Interviewer: A glutamine on one of the target's strands is within reach of several binder side chains at once. It belongs to an arrestin-like N-terminal domain-containing protein from Desulfatibacillum, and the binder is a nanobody.

The target sequence is: MTMMNVQLEGGTIFKPGETITGQVSWYLDKRPKAARVRLFWYTMGKGTEDSQVEEQQVFDKPMQQDNRSFKFKLPIAPYSFSGTLISLRWGVELDIKGVKEVCTKEFVLSPFDKEIVL

The starting nanobody, numbered sequentially rather than by an antibody scheme, is: QVQLVESGGGLVQPGGSLRLSCVDSRSTSGISYANWYRQAPGKERELVAALFKGDIAMYADSVKGRFTISRDNAKNTVYLQMRDLKPEDTAVYYCNLRLRGSGELGPWGQGTQVTVSS

Computed backbone of the complex, before any changes:
């Protein structure tokens, strides 16, 4: 049985340049060879999907049952937005070598207190 | 003799509540991770709840929202609070406090029987 979780501290809306922190946790069938958390964004909707991993944190000596903290300084751009044709989403994902599933927690990157709607 | 002792099981009507306890009388250091398992007749033992550092918890889908795993550090005791019990929760319940990077679980105790019947 595999259980994975990504948890953000401080809510789900963050400003450019802010430091985002949180926790990842996992229970696996066997000890993983590698575990990492990635800060990323992607576009969705009409047209070509685009994605970018902005930063990652590799966890040293991951155990079969484990939890770790992460910390990323958010870039200045791009902002999250929801548009009629295209939207841009930010997230943190837990990726464990040998596990097909990834565990993701999405958030909004905005210079305002809300997601930009176009 | 150091023993891992489960207690708090019993016979309960559907919709009822029980709190199970797991005590390690020889604990000389903090418990980092704690897990509850159950085994129904003719079925394999299954993970029900996992507790991580910082009181982060994860649950099997079948018990999510009804069961709560917790820890009392002062007593070196781990609890499973079960609410809204259903006949399918009938099983022997076991705790295990020693899942680390080794992959081997320690010996199982006798467990505590939970029976949900009208």
């Amino acid at each position: 049985m595999t259980m994975m979780n990504v948890q953000l501290e401080g809510g789900t809306i963050f400003k450019p340049g802010e430091t985002i922190t949180g926790q990842v946790s996992w229970y696996l069938d066997k000890r993983p060879k590698a575990a990492r958390v990635r800060l990323f964004w992607y576009t969705m909707g009409k047209g070509t999907e685009d994605s970018q991993v902005e930063e990652q944190q590799v966890f040293d000596k991951p155990m079969q049952q484990d939890n770790r903290s992460f910390k990323f300084k958010l870039p200045i751009a791009p902002y999250s937005f929801s548009g009629t044709l295209i939207s841009l989403r930010w997230g943190v994902e837990l990726d464990i070598k040998g596990v097909k599933e990834v565990c993701t927690k999405e958030f909004v990157l905005s210079p305002f207190d809300k997601e930009i709607v176009l | 003799q150091v023993q891992l002792v489960e207690s708090g099981g019993g016979l309960v009507q559907p919709g009822g509540s029980l709190r199970l306890s797991c005590v390690d009388s020889r604990s000389t250091s903090g418990i980092s991770y704690a897990n509850w398992y159950r085994q129904a007749p003719g079925k394999e033992r299954e993970l029900v709840a996992a507790l991580f550092k910082g009181d982060i918890a994860m649950y099997a889908d079948s018990v999510k929202g009804r069961f709560t795993i917790s820890r009392d550090n002062a007593k070196n005791t781990v609890y499973l609070q079960m609410r809204d019990l259903k006949p399918e929760d009938t099983a022997v319940y076991y705790c295990n406090l020693r899942l680390r990077g080794s992959g081997e679980l320690g010996p199982w105790g006798q467990g505590t029987q939970v029976t949900v019947s009208s």

How do they meet?

Designer: Every structure here is computed, and every change in binding reflects a prediction model's score for the interface, not a measurement. That glutamine is Gln65. The binder's CDR1 and CDR2 cover it and the neighbouring strands, while framework residues Tyr37 and Leu47 meet target Tyr27. Each mutant is compared with the parent, the best design so far.

Interviewer: What does Lys53 to Ile do, in the binder's CDR2?

Designer: It scores far below the parent. Lys53 makes a backbone hydrogen bond to target Asn67, and the mutant has no reliable pose. Isoleucine keeps that backbone group, so the trouble may be a wholly nonpolar side chain in polar surroundings.

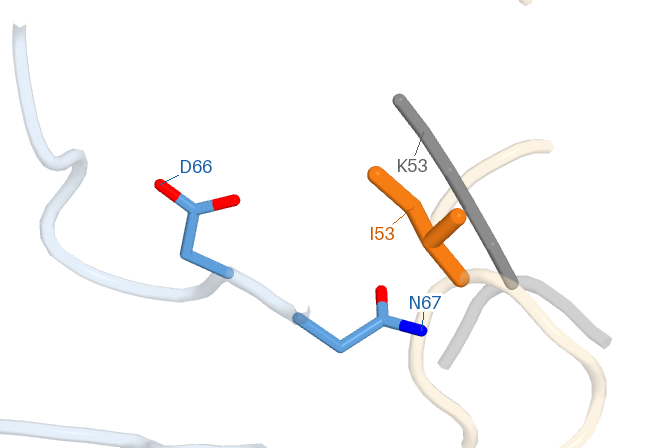
Lys53 to Ile, overlaid on the parent's pose near Asp66 and Asn67, with the old side chain gray, the new one orange and target residues blue. The close-ups each come from a single predicted structure, whose polar contacts are dashed; some don't hold up in repeat predictions, and the text doesn't count them.

Interviewer: And Gly101 to Phe, in CDR3?

Designer: That is predicted to be strongly deleterious. Gly101 only grazes target Arg31 and Met63, and with phenylalanine the model cannot place the binder confidently. The ring may lack room, or the loop may need glycine's flexibility.

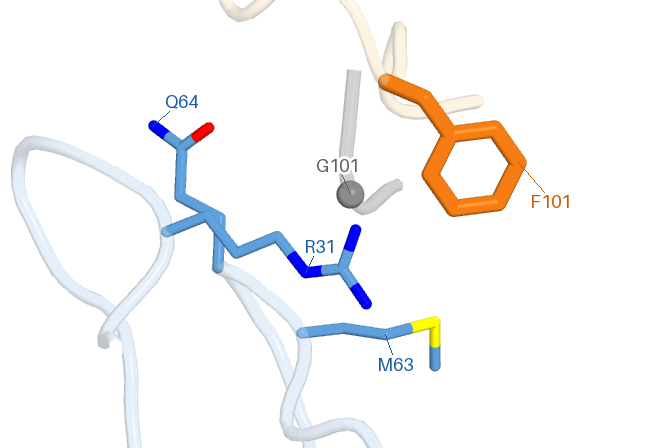
Gly101 to Phe, overlaid on the parent's pose beside target Arg31, Met63 and Gln64.

Interviewer: What about Tyr33 to Ser, Leu51 to Phe and Gly103 to Leu together?

Designer: The mutant is far inferior by the score, and its docking is uncertain. In CDR1, Tyr33 rests against target Met63, Gln65 and Asp66 and hydrogen-bonds to Asn67, whereas Leu51 and Gly103 just brush Gln65 and Gln64, respectively. Losing the ring is a plausible cause, but no edit is isolated.

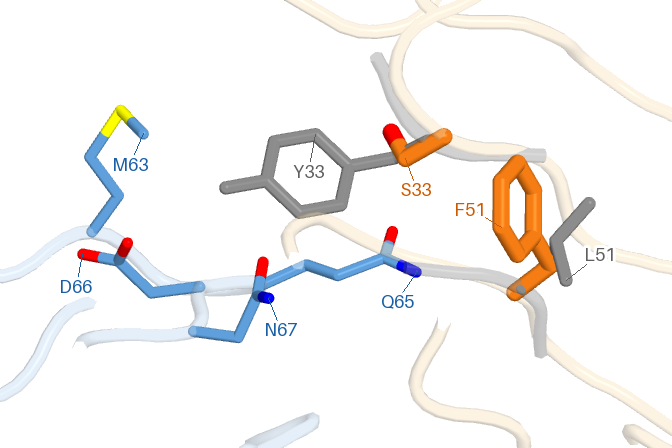
Tyr33 to Ser and Leu51 to Phe, overlaid on the parent's pose near target Met63, Gln65, Asp66 and Asn67.

Interviewer: How does Ala50 to Asn fare, in CDR2?

Designer: It scores well below the parent. Ala50 lightly touches target Tyr27 and Gln65, and no dependable pose survives the edit. Perhaps the space suits a methyl group but not a larger amide that needs hydrogen-bond partners.

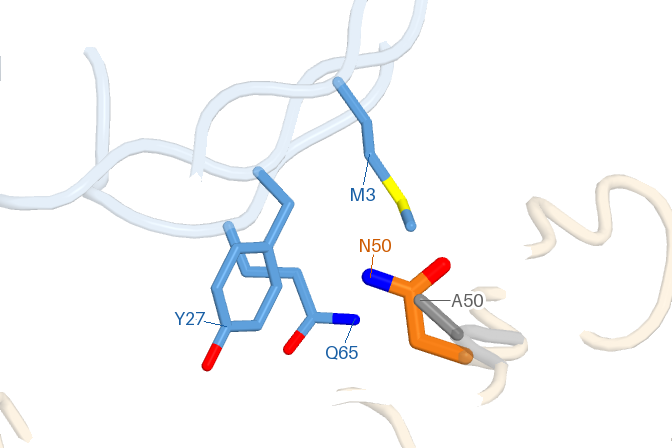
Ala50 to Asn, overlaid on the parent's pose by target Met3, Tyr27 and Gln65.

Interviewer: Ile56 to Leu, in the same loop?

Designer: It is inferior by the score. Ile56 lies against target Gln23, while the leucine version has no convincing placement. The two are equally large and similarly hydrophobic, so the position of the branch may matter.

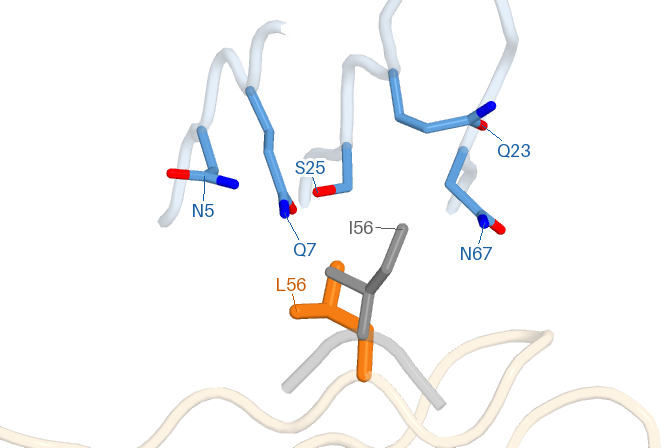
Ile56 to Leu, with target Asn5, Gln23 and Ser25.

Interviewer: And Leu99 to Ile, in CDR3?

Designer: The prediction is strongly deleterious. Leu99 has no consistent contact with the target, yet the mutant's pose becomes unreliable. The contacts don't explain this, though an effect on the loop's shape is possible.

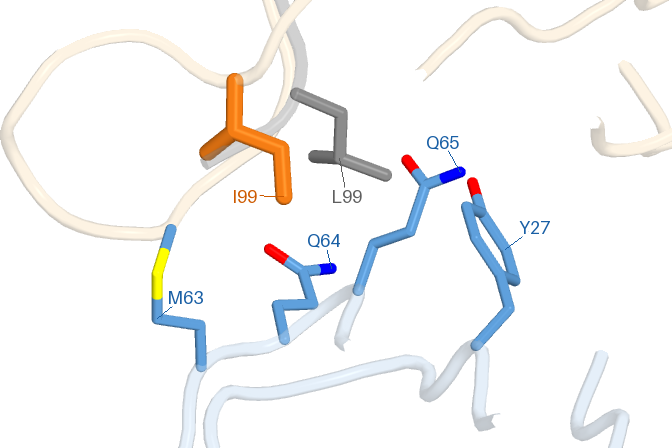
Leu99 to Ile, with target Tyr27, Met63, Gln64 and Gln65.

Interviewer: What comes of combining Tyr33 to Ser, Phe52 to Gly and Met58 to Trp?

Designer: That mutant falls far below the parent in score, with no settled pose. In CDR2, Phe52 spans target Ser25, Trp26, Gln65, Asp66 and Asn67, and Met58 lies across Met3, Met4, Asn5, Ser25 and Trp26. Two rings vanish and a flexible chain becomes a bulky one, so any of the three could be responsible.

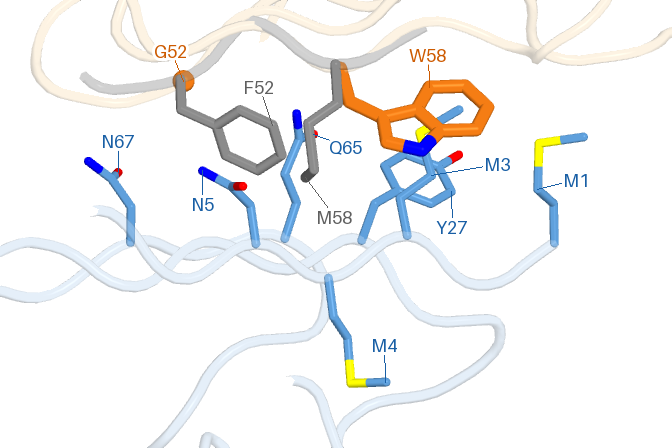
Met58 to Trp and Phe52 to Gly, overlaid on the parent's pose near target Met3, Met4, Asn5, Gln65 and Asn67.

Interviewer: Asn35 to Ser, in CDR1?

Designer: By the score, it is much inferior. Asn35 hydrogen-bonds to target Gln65, and the mutant cannot be docked with confidence. Serine is polar too, but probably too short to replace an amide that can both donate and accept at that distance.

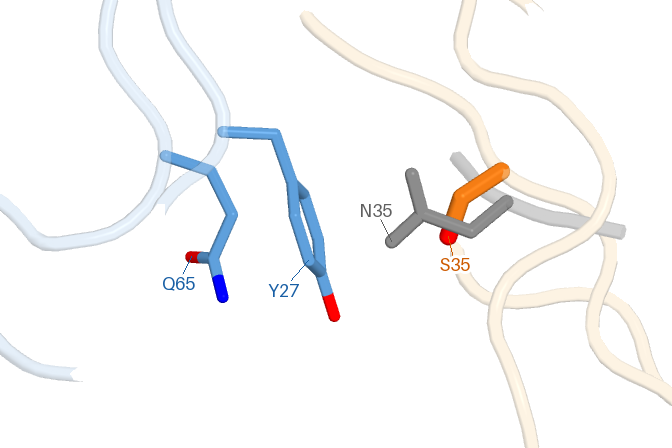
Asn35 to Ser, with target Tyr27 and Gln65.

Interviewer: How about Phe52 to Leu, Lys53 to Pro and Gly103 to Thr?

Designer: Together they are predicted to be highly deleterious, leaving the pose unresolved. Leucine replaces the broadly contacting ring, proline removes the backbone NH where the parent bonds to target Asn67, and threonine adds bulk near Gln64. Their effects can't be separated here.

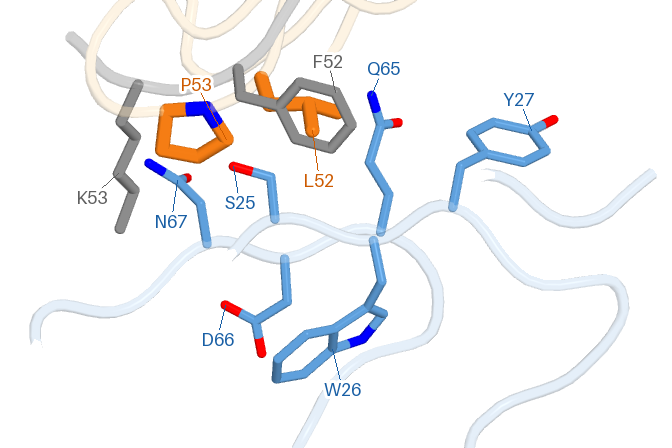
Phe52 to Leu and Lys53 to Pro, overlaid on the parent's pose by target Ser25, Trp26, Gln65, Asp66 and Asn67.

Interviewer: What does Phe52 to Met do by itself?

Designer: It scores far below the parent. Phenylalanine bridges the target strands carrying Ser25 and Gln65, and methionine yields no trustworthy pose. A flexible hydrophobic chain seems a poor substitute for a flat, rigid face.

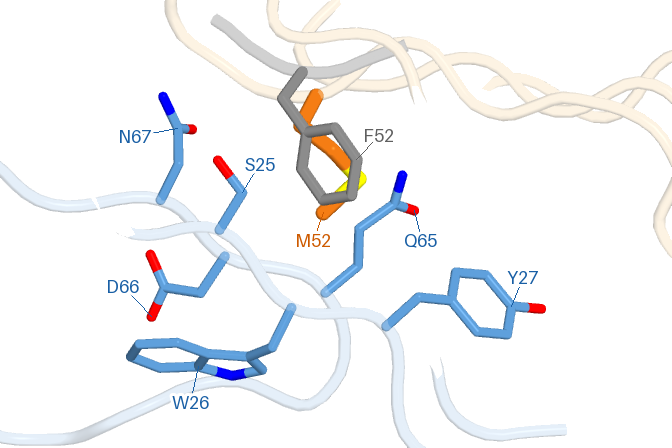
Phe52 to Met, overlaid on the parent's pose across target Ser25, Trp26, Gln65 and Asn67.

Interviewer: And Gly101 to Pro?

Designer: That one is greatly inferior by the score. Glycine's faint contact with target Arg31 and Met63 gives way to uncertain docking. Proline and phenylalanine both add bulk and restrict the backbone, suggesting that this position needs smallness, flexibility or both.

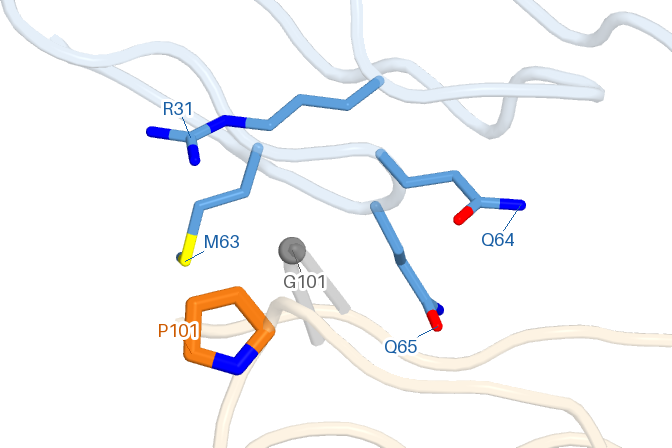
Gly101 to Pro, overlaid on the parent's pose near target Arg31, Met63, Gln64 and Gln65.

Interviewer: What happens with Ala34 to Gly, Lys53 to Gln and Met58 to Trp?

Designer: The mutant scores well below the parent and lacks a reliable pose. Ala34 hardly reaches target Gln65, and glutamine could in principle keep the backbone bond to Asn67. Tryptophan might crowd the patch around Met3 and Trp26 that Met58 covers, but it never appears alone, so that remains a guess.

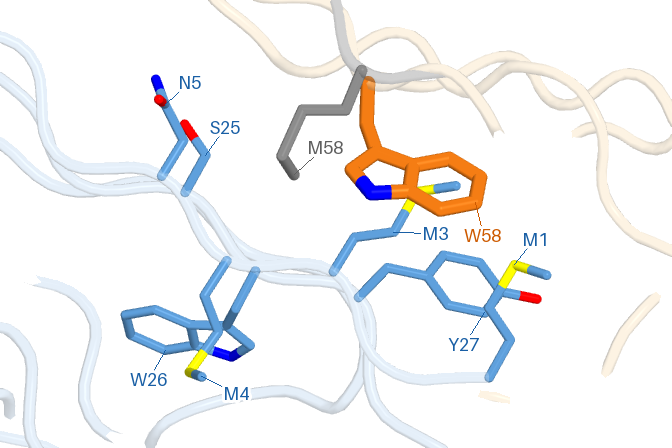
Met58 to Trp, overlaid on the parent's pose by target Met3, Met4, Asn5, Ser25 and Trp26.

Interviewer: Phe52 to Leu on its own?

Designer: It is predicted to be strongly deleterious, with no clear placement replacing the ring's contacts on both target strands. Taken with the methionine result, this suggests that hydrophobicity is not enough and the ring's breadth matters.

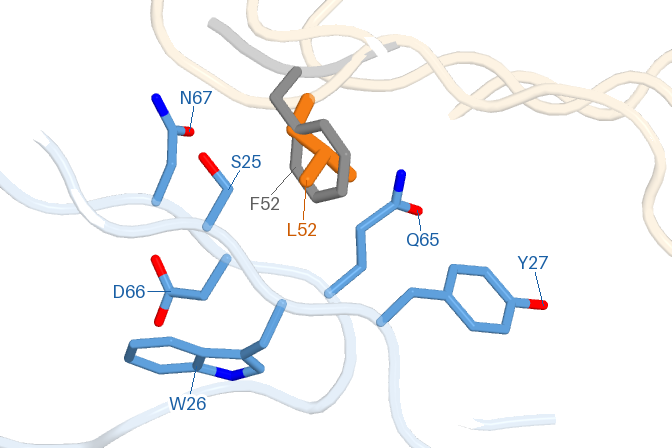
Phe52 to Leu, overlaid on the parent's pose across target Ser25, Trp26, Gln65 and Asn67.

Interviewer: What about Tyr33 to Phe?

Designer: It is superior by the score and becomes the parent. The ring still rests on target Met63, Gln65 and Asp66, while the hydrogen bond to Asn67 goes with the hydroxyl. That bond is evidently dispensable in the model, perhaps because it doesn't repay the cost of taking the hydroxyl out of water.

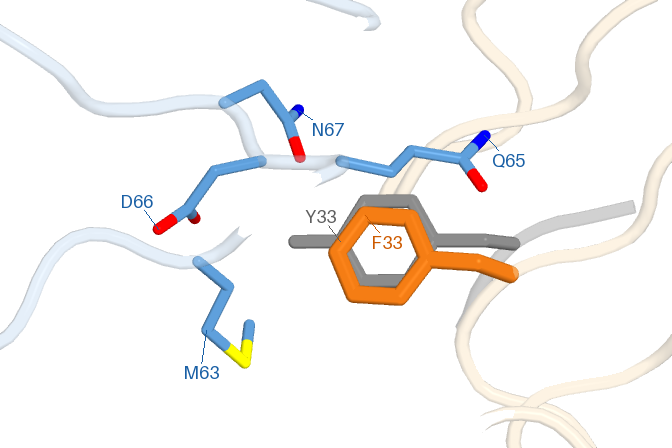
Tyr33 to Phe, with target Met63, Gln65, Asp66 and Asn67.

Interviewer: And Thr28 to Ile, Gly103 to Asp and Glu104 to Asp together?

Designer: This mutant scores above the parent, and all three edits carry forward. Gly103 has no stable contact in that parent, but Asp103 forms a salt bridge with target Arg31, sits against Arg31 and Gln64, and hydrogen-bonds to the Gln64 backbone. Binder positions 28 and 104 make no lasting contact before or after. Meanwhile, Phe33 trades target Met63 for Asn67, and Lys53 loses its backbone bond to Asn67. The new charge pair is the likeliest reason for the gain, though it isn't isolated.

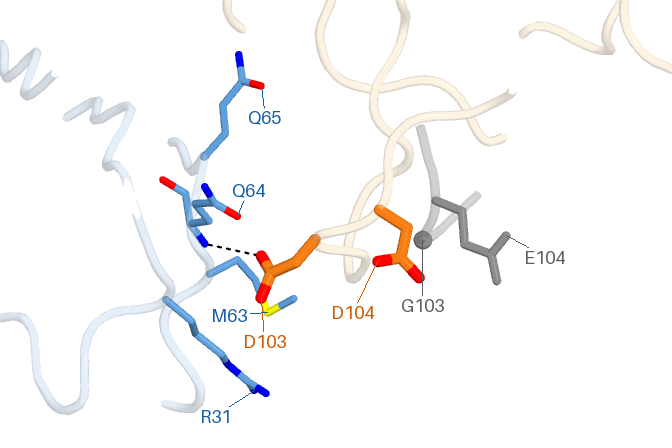
Gly103 to Asp and Glu104 to Asp, with the old binder overlaid on the new pose near target Arg31, Met63, Gln64 and Gln65.

Interviewer: How does Lys53 to Thr fare?

Designer: It is predicted to be beneficial, giving a new parent. Lys53 by now only skims target Asn67. Thr53 restores the backbone hydrogen bond and adds another to the same residue, while Phe33 loses its contact there. Threonine is branched like isoleucine, so its hydroxyl, which suits an asparagine's amide, is probably what sets it apart.

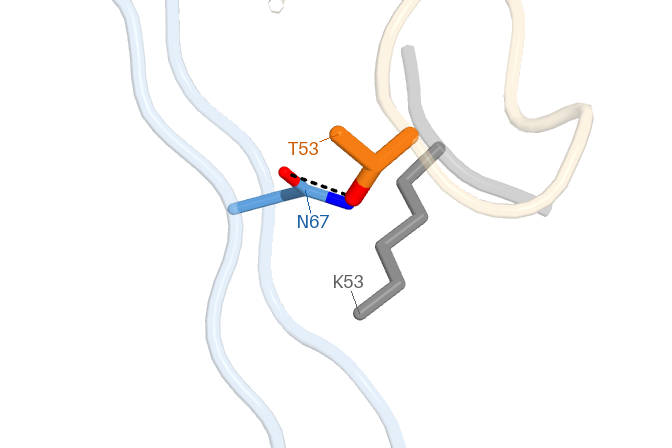
Lys53 to Thr, with target Asn67.

Interviewer: What about Ile28 to Ser, Thr53 to Ile and Asp103 to Asn?

Designer: The combination is far inferior by the score, with no credible pose. Ile28 has no regular target contact, but Ile53 removes the hydroxyl beside Asn67, and Asn103 removes the charge paired with Arg31. Either could matter. Isoleucine at 53 is also deleterious alone in the starting design, so this says little about the salt bridge itself.

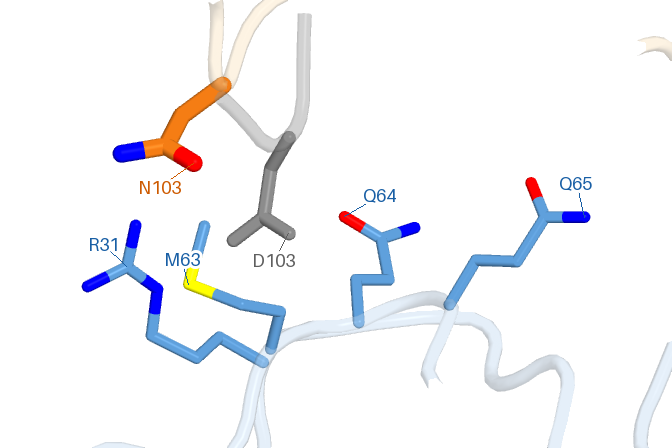
Asp103 to Asn, overlaid on the parent's pose by target Arg31, Met63, Gln64 and Gln65.

Interviewer: And Arg98 to Leu, in CDR3?

Designer: It scores far below the parent. Arg98 lies against target Gln65 and hydrogen-bonds to it, whereas the shorter, nonpolar leucine scarcely reaches it. Asp103 also loses its contacts with Met63 and Gln64, including the backbone hydrogen bond. Arginine therefore seems both to hold Gln65 and to help position the loop.

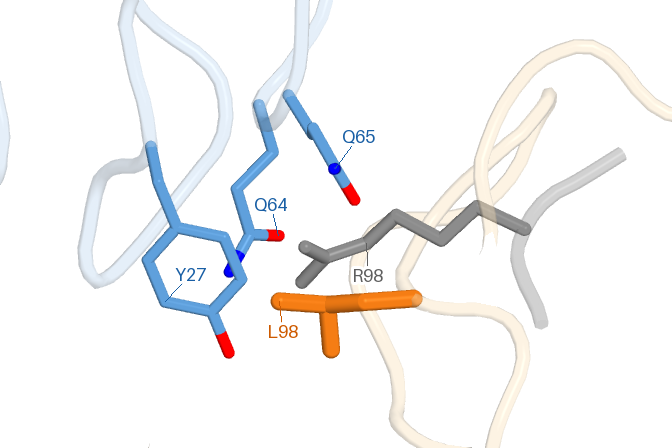
Arg98 to Leu, with the old binder overlaid on the new pose near target Tyr27, Gln64 and Gln65.

Interviewer: Which design comes out best overall?

Designer: The one carrying Thr28 to Ile, Tyr33 to Phe, Lys53 to Thr, Gly103 to Asp and Glu104 to Asp. It scores far above the start, although its predicted interface is only moderately confident and real binding is unknown.

Its sequence is: QVQLVESGGGLVQPGGSLRLSCVDSRSISGISFANWYRQAPGKERELVAALFTGDIAMYADSVKGRFTISRDNAKNTVYLQMRDLKPEDTAVYYCNLRLRGSDDLGPWGQGTQVTVSS

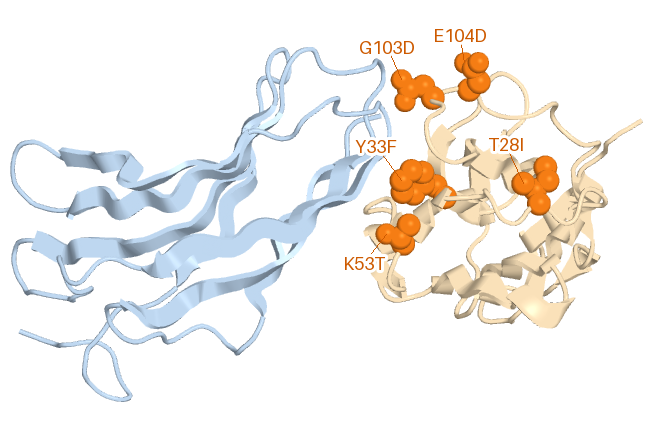
The final complex, with the target pale blue, the binder pale orange and side chains that differ from the start as orange spheres.

Interviewer: So what does this target want from a binder?

Designer: The predictions favor surrounding target Gln65 with hydrogen-bonding partners of sufficient reach, Asn35 and Arg98, and with aromatic rings at binder positions 33 and 52. Phenylalanine suits both places. They also favor a small hydroxyl side chain at 53 for target Asn67 and, less certainly, an acid at 103 for Arg31.

The rest of the modelled interface comes from binder Ile56 on target Gln23, Met58 across the strands bearing Met3 and Trp26, and framework Tyr37 and Leu47 around Tyr27, although that framework pair is never varied.

The predictions argue against replacing the ring at 52 with an aliphatic chain, shortening Asn35, or putting nonpolar side chains at 53 or 98. They also discourage enlarging Ala50 or Gly101 and swapping leucine and isoleucine at 56 or 99, so even a residue that makes little contact may be worth keeping as it is.